Researcher: The target is the polyketide cyclase/dehydrase/lipid transport protein from Naumannella halotolerans.

Target sequence: MAHFRRLIRSDLPPATVFAAVLDLQGHTEVVPFTQSSTTDGRPVGENSELLGLTRIGPLTVRDTMTVIEFRPPGDGRAGYCLLVKTGRVVLGWIELSVSDSGLGGSVLRWEQEISISHLPRLFDPLLGPVAGLGYGFALHRLLRRAR

Starting minibinder: HDDDDELREAIAFLRELFREFARRHHAHVEFRVRVERDDDGRRRVRIRIHVRYRDEDGYLDIIDINVRVPGFPTGNPESVDLLRFVIVQFIDRA

The two are predicted to dock like this:
Amino acid sequence: MAHFRRLIRSDLPPATVFAAVLDLQGHTEVVPFTQSSTTDGRPVGENSELLGLTRIGPLTVRDTMTVIEFRPPGDGRAGYCLLVKTGRVVLGWIELSVSDSGLGGSVLRWEQEISISHLPRLFDPLLGPVAGLGYGFALHRLLRRAR
Amino acid sequence: HDDDDELREAIAFLRELFREFARRHHAHVEFRVRVERDDDGRRRVRIRIHVRYRDEDGYLDIIDINVRVPGFPTGNPESVDLLRFVIVQFIDRA
């Protein structure tokens, strides 16, 4: 079980940041070896079911999750999204919020717990730090893409 | 024991990974490893990593990572059973 939290400041508006980090086409473009989509082909929203497929050689890792809460930013409220993983192999949850920084920009908070079933014990201490760095890479590319 | 050696090697790998990240991105990195005892006297290893840097576009990024490694060489006290239970409750209620 690994937990990480990430705070990213951006000069982009909150609605732009919220949409960018939940854009699954963007995730497919910036995360190597991975295809991400909703099962109904629509943009991410309340009760969306998401499928991530990561292919490394002959290995395919299936990562499924459901959007439990979806609230775009507006009316003085921060954007919020809670996703819970629903598969048997990749477990955990993702919680994100996007708030106004007060100068037209945003603060993105991304918080996540993750574990991978059937992983050797040696790999448990590596999962969080490697995922934490990798997600930072992806999040920054998604925000750059949204400019 | 061999489990302790493997943990030491994993920690060394993480230190090197974040040292290289700090070099490439001119990042401030704090990397702390603590051995703690719970109320039952079992050993736990906590790894805390704090990273602060700016990317090429000037975005400030602050990363806080907390890893609690279940006991070595004894059994693992950590479990994901509660998280799995919570997920099943959400699915059943959808």

Modeller: Every structure and binding outcome here is a computed prediction, not a measurement.

Researcher: What does E56R/Y59D do to the starting binder?

Modeller: Glu56 sits in a binder loop and Tyr59 in strand 3, with no contacts to assign because the start has no reliable pose. The modelled interaction gets stronger, making this the current lead. Asp59 lies against target Arg9 and Ser10 and forms a salt bridge with Arg147, which may outweigh repulsion from nearby Asp11. Arg56 rests on target Arg144 despite their like charges.

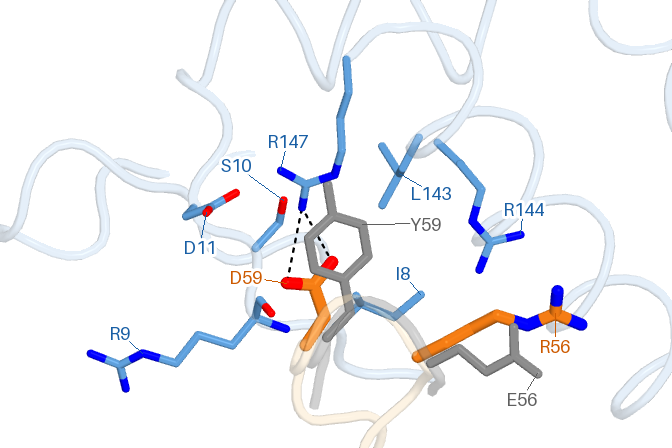
E56R/Y59D near target Arg9, Ser10, Asp11, Arg144 and Arg147, with old side chains gray, new ones orange and target residues blue. Each close-up shows one of several predicted models, with close polar atoms joined by dashes; some don't hold up in repeat predictions, and the text doesn't count them.

Researcher: What about I65V, where strand 3 meets target Phe4?

Modeller: It is predicted to diminish binding, so Ile65 stays. The binder can no longer be placed with confidence. Valine is just one carbon smaller, suggesting that this position needs isoleucine's hydrophobic reach.

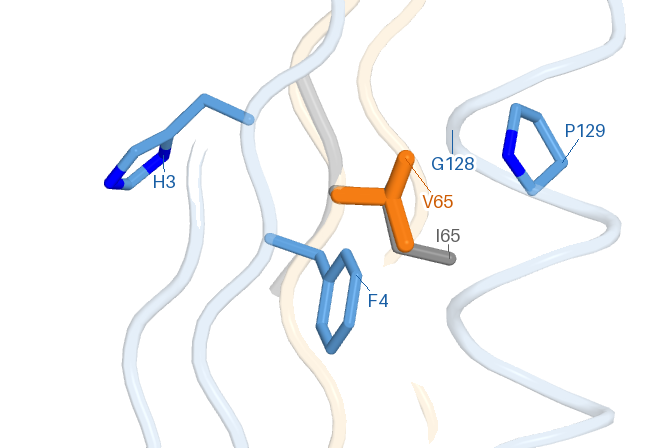
I65V with target His3, Phe4, Gly128 and Pro129.

Researcher: How does F21Y/R56D/L82S fare?

Modeller: In the current lead, Phe21 in helix 1 touches target Phe137, Arg56 touches target Arg144, and Leu82 in helix 2 touches target Ile56. The variant badly underperforms in silico and is dropped. No dependable pose remains. Adding polarity at two hydrophobic contacts could be responsible, but the three changes cannot be separated.

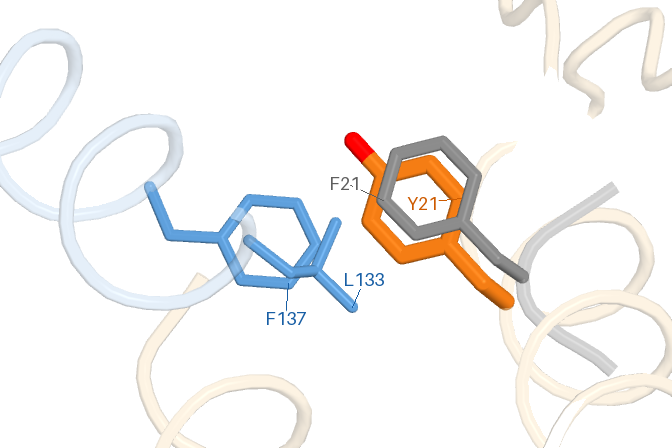
F21Y beside target Leu133 and Phe137.

Researcher: And R56W, replacing the loop arginine that lies against target Arg144?

Modeller: Predicted binding is about the same, and Arg56 is retained. Tryptophan only grazes Arg144, while binder Val67 gains contact with target Pro125, and binder Phe72 with target Leu122 and Pro125. Arginine therefore seems dispensable at this position.

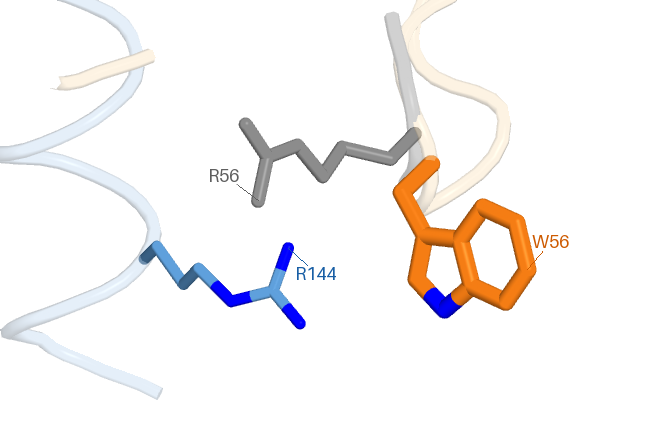
R56W next to target Arg144.

Researcher: What happens with A10L/N66D?

Modeller: Ala10 in helix 1 hardly reaches target Leu126, and Asn66 in strand 3 shares a backbone hydrogen bond with target His3. The pair is predicted to boost binding, and both enter the current lead. Leu10 now packs against Leu126, while Asp66 keeps the backbone bond. Binder Ile91 gains target Phe137, and binder Ile65 loses target Phe4. Fuller hydrophobic packing by leucine is a plausible reason, though neither change is tested alone.

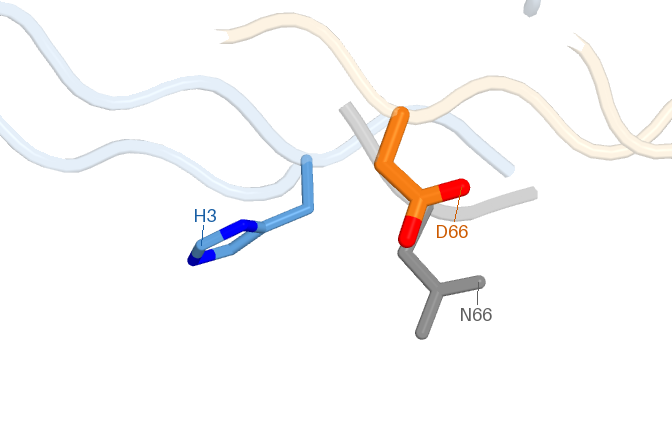
N66D alongside target His3.

Researcher: Pro73, in a binder loop, has no consistent target contact. What does P73A do?

Modeller: The modelled interaction is essentially unchanged, so the current lead keeps proline. Ala73 meets target Pro125, and binder Ile65, Leu83 and Gln89 pick up target Phe4, Leu127 and Pro32, respectively. The contacts do not explain why this brings no benefit.

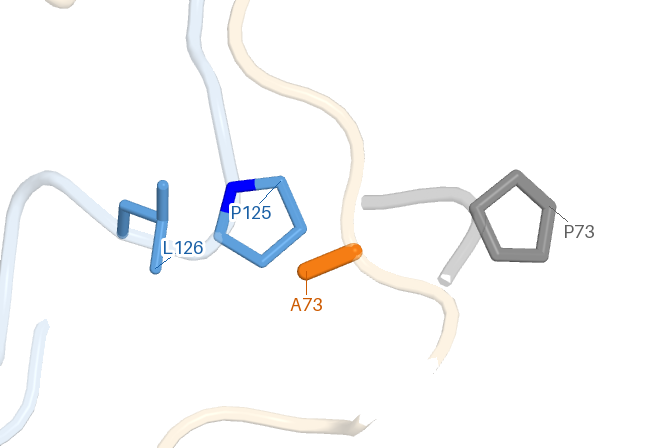
P73A near target Pro125 and Leu126, with the old binder laid onto the new pose.

Researcher: What about D59T in strand 3?

Modeller: Asp59 touches target Ser10, sits near Asp11 and pairs with Arg147. The variant is expected to be a weaker binder, so aspartate stays. Thr59 only brushes target Ile8, Arg9, Ser10 and Arg147. The salt bridge and packing appear to be worth more than relief from the neighbouring negative charge.

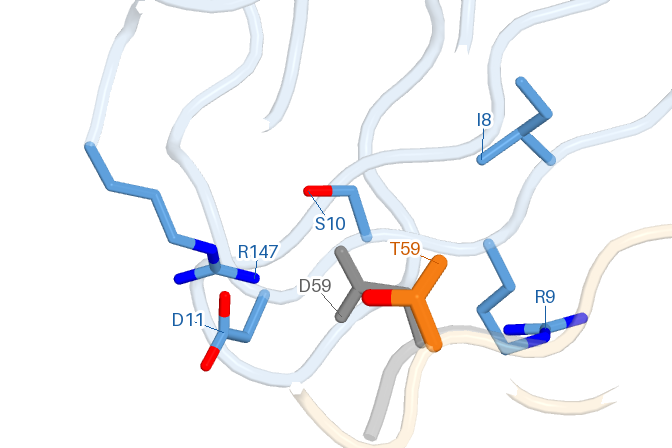
D59T among target Ile8, Arg9, Ser10, Asp11 and Arg147.

Researcher: On the same strand, Ile63 contacts target Arg6 and Phe137. How does I63L compare?

Modeller: It outperforms the current lead in silico and replaces it. Leu63 fits against target Phe4, Arg6 and Gly132. Binder Leu14 and Ser79 gain target Leu126 and Phe123, while binder Leu82 and Ile91 lose target Ile56 and Phe137. Leucine is the same size as isoleucine but branches farther from the backbone, so the advantage probably comes from shape.

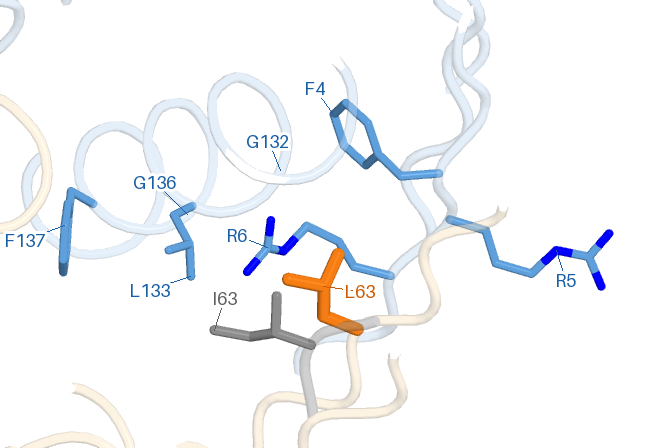
I63L with target Phe4, Arg6, Gly132 and Phe137.

Researcher: What comes of D57I/I91L/R93Y?

Modeller: Binder loop residue Asp57 forms salt bridges with target Arg144 and Arg147. Ile91 in strand 4 has no steady partner, and Arg93 in a loop just skims target Arg141. The modelled interaction gets much weaker, and the changes are discarded. The variant has no trustworthy pose. Isoleucine cannot make those salt bridges, which is a likely cause, although the other changes may contribute.

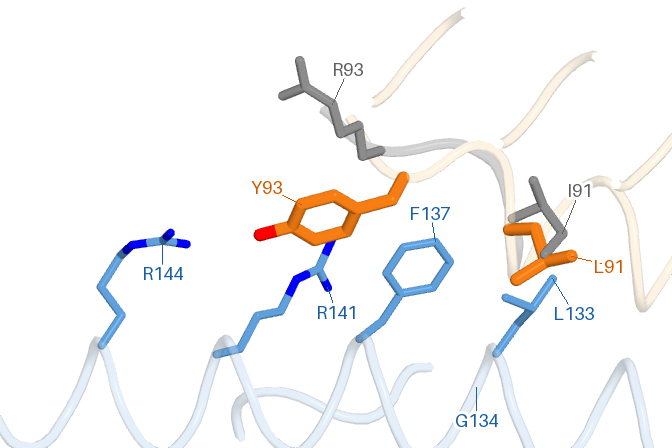
I91L/R93Y laid onto the earlier design's pose, near target Leu133, Phe137, Arg141 and Arg144.

Researcher: And V80L, where helix 2 touches target Leu122?

Modeller: It performs about equally in silico, and Val80 remains. Leu80 touches the same target leucine, so either hydrophobic side chain seems adequate.

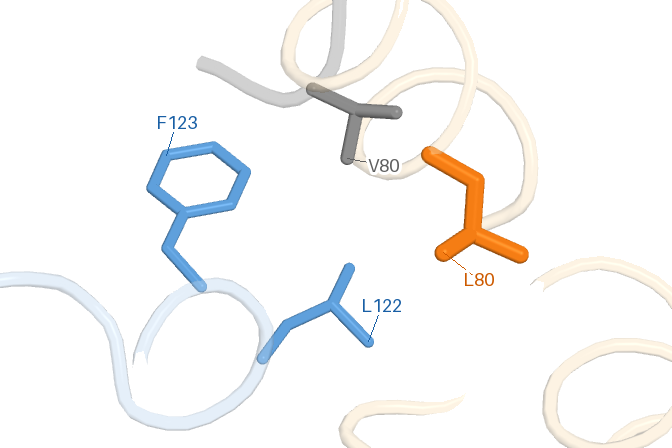
V80L beside target Leu122 and Phe123.

Researcher: What does L10A/D61E do?

Modeller: Binder Leu10 lies against target Leu122 and Leu126. Asp61 in strand 3 forms a salt bridge with target Arg6, touches Ile8 and hydrogen-bonds to His140. This pair is predicted to diminish binding and is not kept. Glu61 preserves those interactions, but Ala10 retains only Leu126. Binder Asp59 also loses target Arg9, and binder Leu63 loses target Phe4 and Gly132. Reduced helix packing, a longer acid nudging the strand, or both could account for it.

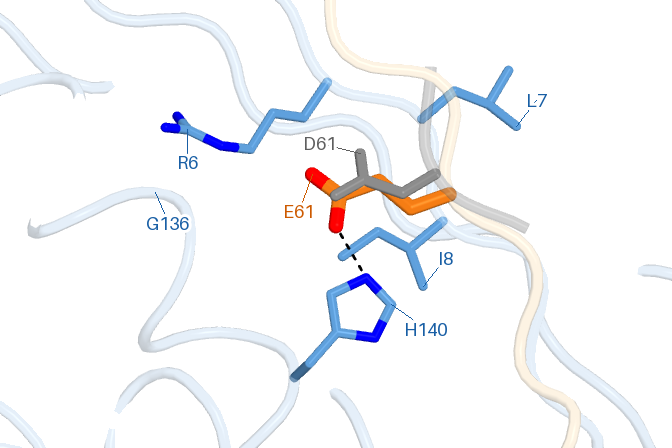
D61E among target Arg6, Ile8 and His140.

Researcher: How about D55E/F90Y/R93Y?

Modeller: Asp55 in strand 2 hydrogen-bonds to target His140, Phe90 in strand 4 rests on target Pro32, and Arg93 grazes target Arg141. The variant is expected to be a far weaker binder, so the current lead stands. The pose moves, with Tyr90 meeting target Gly134 and Tyr93 meeting target Pro32 and Arg141. Glu55 has no stable contact, binder Tyr53 loses its bond to His140, and binder Arg56 and Asp57 lose their packing and salt bridge with target Arg144. The new tyrosine contacts apparently cannot repay that disruption, whichever change causes it.

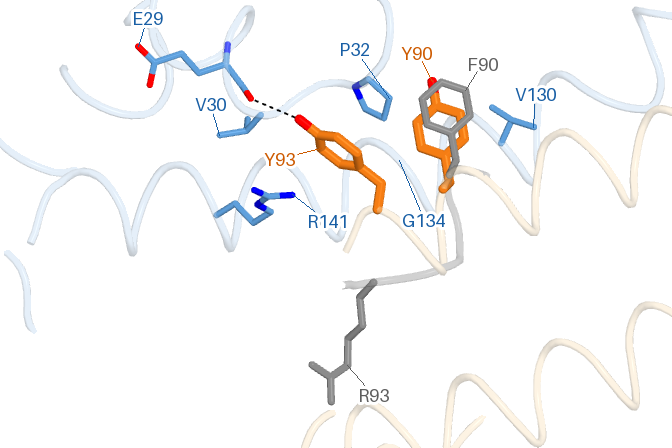
F90Y/R93Y with target Pro32, Gly134 and Arg141.

Researcher: What is predicted for L63E/T74I?

Modeller: Leu63 sits against target Phe4, Arg6 and Gly132, while Thr74 in a binder loop lightly touches target Arg121 and Leu122. The variant underperforms sharply in silico and is set aside. Its placement on the target becomes uncertain. Burying a charge beside Phe4 is probably costly even with Arg6 nearby, though T74I may share the blame.

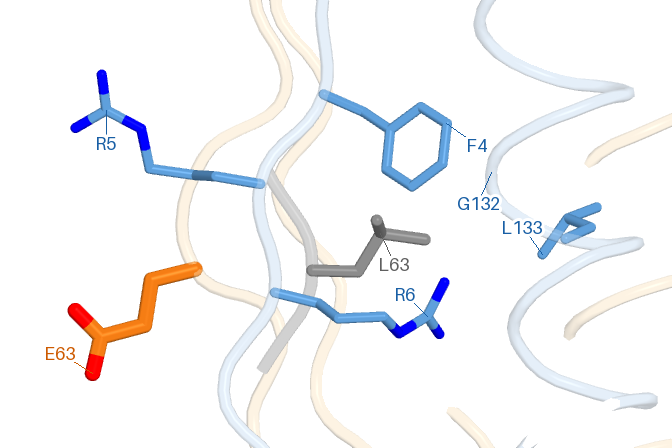
L63E laid onto the earlier design's pose, near target Phe4, Arg6 and Gly132.

Researcher: And I62E/P73A/I87G?

Modeller: Ile62 in strand 3 makes a backbone hydrogen bond with target Leu7. Pro73 by now touches target Arg121 and Leu122, and Ile87 in helix 2 touches target Val130. The modelled interaction gets stronger, and all three changes join the current lead. Glu62 keeps the backbone bond, while Ala73 and Gly87 have no lasting contacts. Binder Asp59 gains a hydrogen bond to target Ser10 but loses Arg9, and binder Ser79 and Leu83 leave target Phe123. These contacts do not readily explain the gain.

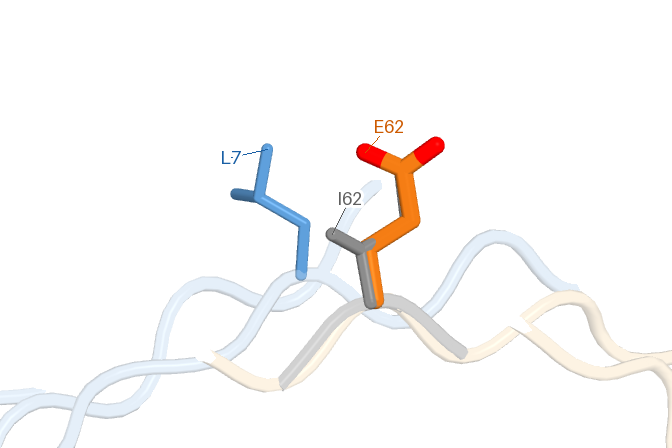
I62E next to target Leu7.

Researcher: How does F18L/D64K turn out?

Modeller: Phe18 in helix 1 covers target Pro129 and Leu133, and Asp64 in strand 3 pairs its backbone with target Arg5. A weaker binder is expected, so neither change is adopted. Leu18 scarcely reaches Leu133, and Lys64 keeps the backbone bond but brings positive charge near Arg5. Target Pro129 gains binder Ile49 and loses binder Val67. Both thinner packing and charge repulsion are plausible causes.

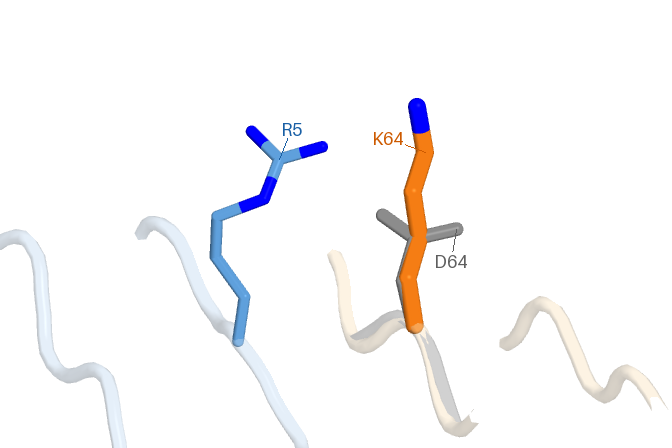
D64K beside target Arg5.

Researcher: What about L63K/D64Q? Leu63 contacts target Phe4, Arg6 and Gly132, and Asp64 has that backbone bond to target Arg5.

Modeller: It is predicted to diminish binding greatly, leaving the current lead in place. No convincing pose emerges. Both charges tried at binder position 63 accompany a large loss, which suggests a need for a nonpolar residue, though each comes with another change.

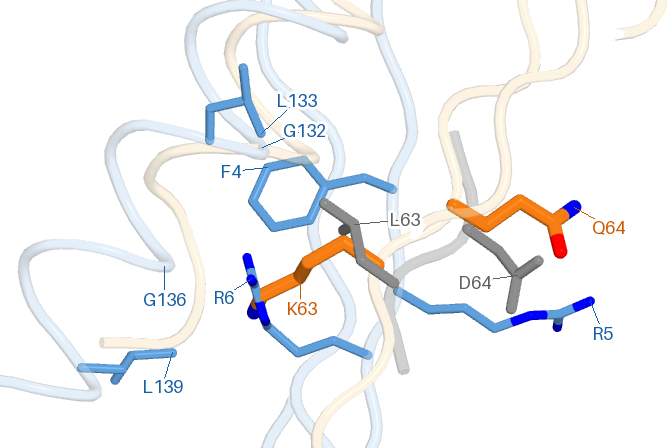
L63K/D64Q laid onto the earlier design's pose, near target Phe4, Arg5, Arg6 and Gly132.

Researcher: Binder Asp66 shares a backbone hydrogen bond with target His3. What does D66L do?

Modeller: Predicted binding holds roughly level, and Asp66 is kept. Leu66 makes only glancing contact with His3, so pairing at this end of the strand may matter little.

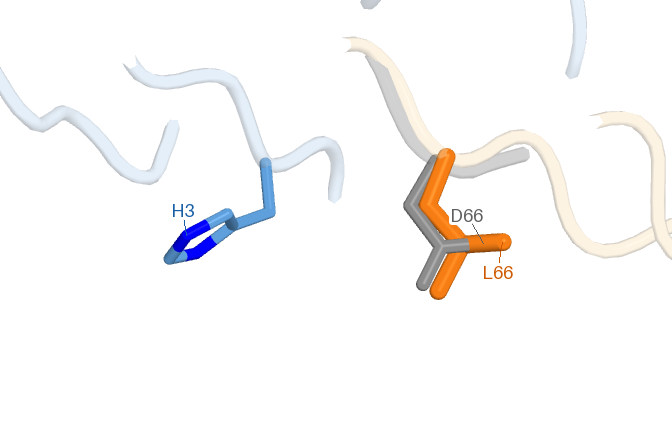
D66L alongside target His3.

Researcher: How does D64E/I65A compare?

Modeller: Asp64 pairs with the backbone of target Arg5, and Ile65 now rests on target Gly128 and Pro129. The modelled interaction gets far weaker, and the variant is dropped. Glu64 keeps the backbone bond and adds a salt bridge to Arg5, but Ala65 touches only Pro129. The pose shifts, binder Ile49 gains Pro129, and binder Asp59 loses its hydrogen bond to target Ser10. Given I65V, lost bulk at position 65 is the likelier cause, although D64E is not tested alone.

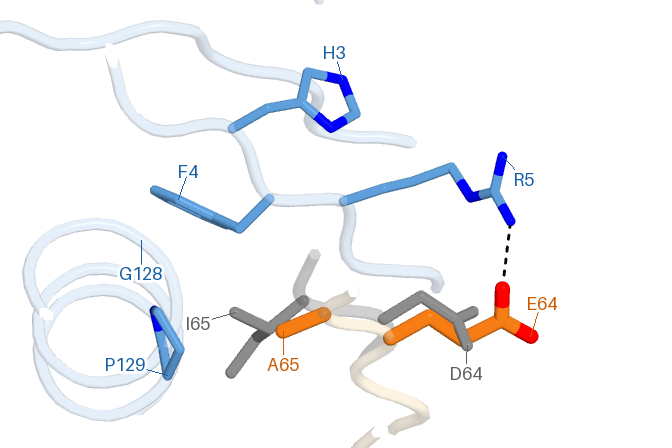
D64E/I65A with target Phe4, Arg5, Gly128 and Pro129.

Researcher: Which design is best overall?

Modeller: The current lead, carrying A10L/E56R/Y59D/I62E/I63L/N66D/P73A/I87G. It has a confidently modelled interface and is expected to be a far stronger binder than the start.

Final sequence: HDDDDELRELIAFLRELFREFARRHHAHVEFRVRVERDDDGRRRVRIRIHVRYRDRDGDLDELDIDVRVPGFATGNPESVDLLRFVGVQFIDRA

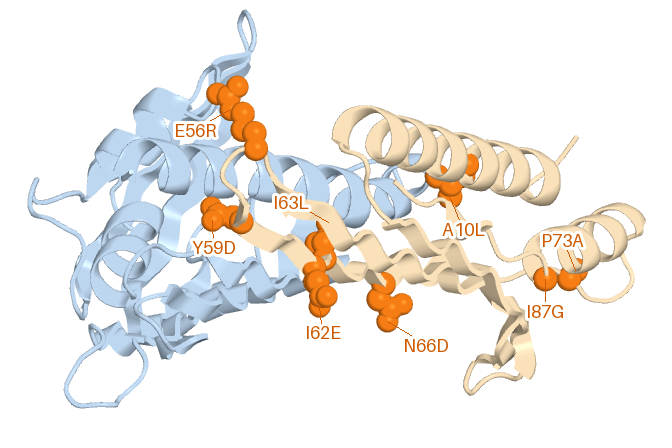
The whole final complex, with the target pale blue, the binder pale orange and side chains that differ from the start as orange spheres.

Researcher: What does this target want from a binder?

Modeller: The predictions favor a strand that pairs with the target's own, here through the backbones of binder Leu60, Glu62, Asp64 and Asp66 with target Arg9, Leu7, Arg5 and His3. Between those bonds, they favor closely fitting hydrophobic side chains: leucine at 63 against target Phe4, Arg6 and Gly132, and isoleucine at 65 against target Gly128 and Pro129. Binder Leu10, Phe13, Leu14, Leu17, Phe18 and Phe21, helped by Val67 and Val69, extend this nonpolar surface over the target helix at Pro125, Leu126, Pro129 and Leu133.

At the polar end, the predictions favor short acids. Binder Asp57 pairs with target Arg144 and Arg147, Asp59 with target Arg147, and Asp61 with target Arg6, while binder Tyr53, Asp55 and Asp61 hydrogen-bond to target His140. Binder positions 56, 66, 73 and 80 each tolerate at least one alternative.

Single changes argue against shrinking Ile65 or removing the charge of Asp59. Combined changes argue, less firmly, against a charge at 63, lysine at 64, smaller residues at 10 and 18, and replacing the aspartates at 55, 57 and 61. Extra contacts elsewhere are no assurance of stronger predicted binding, especially when they come at the expense of the strand's packing or this polar network.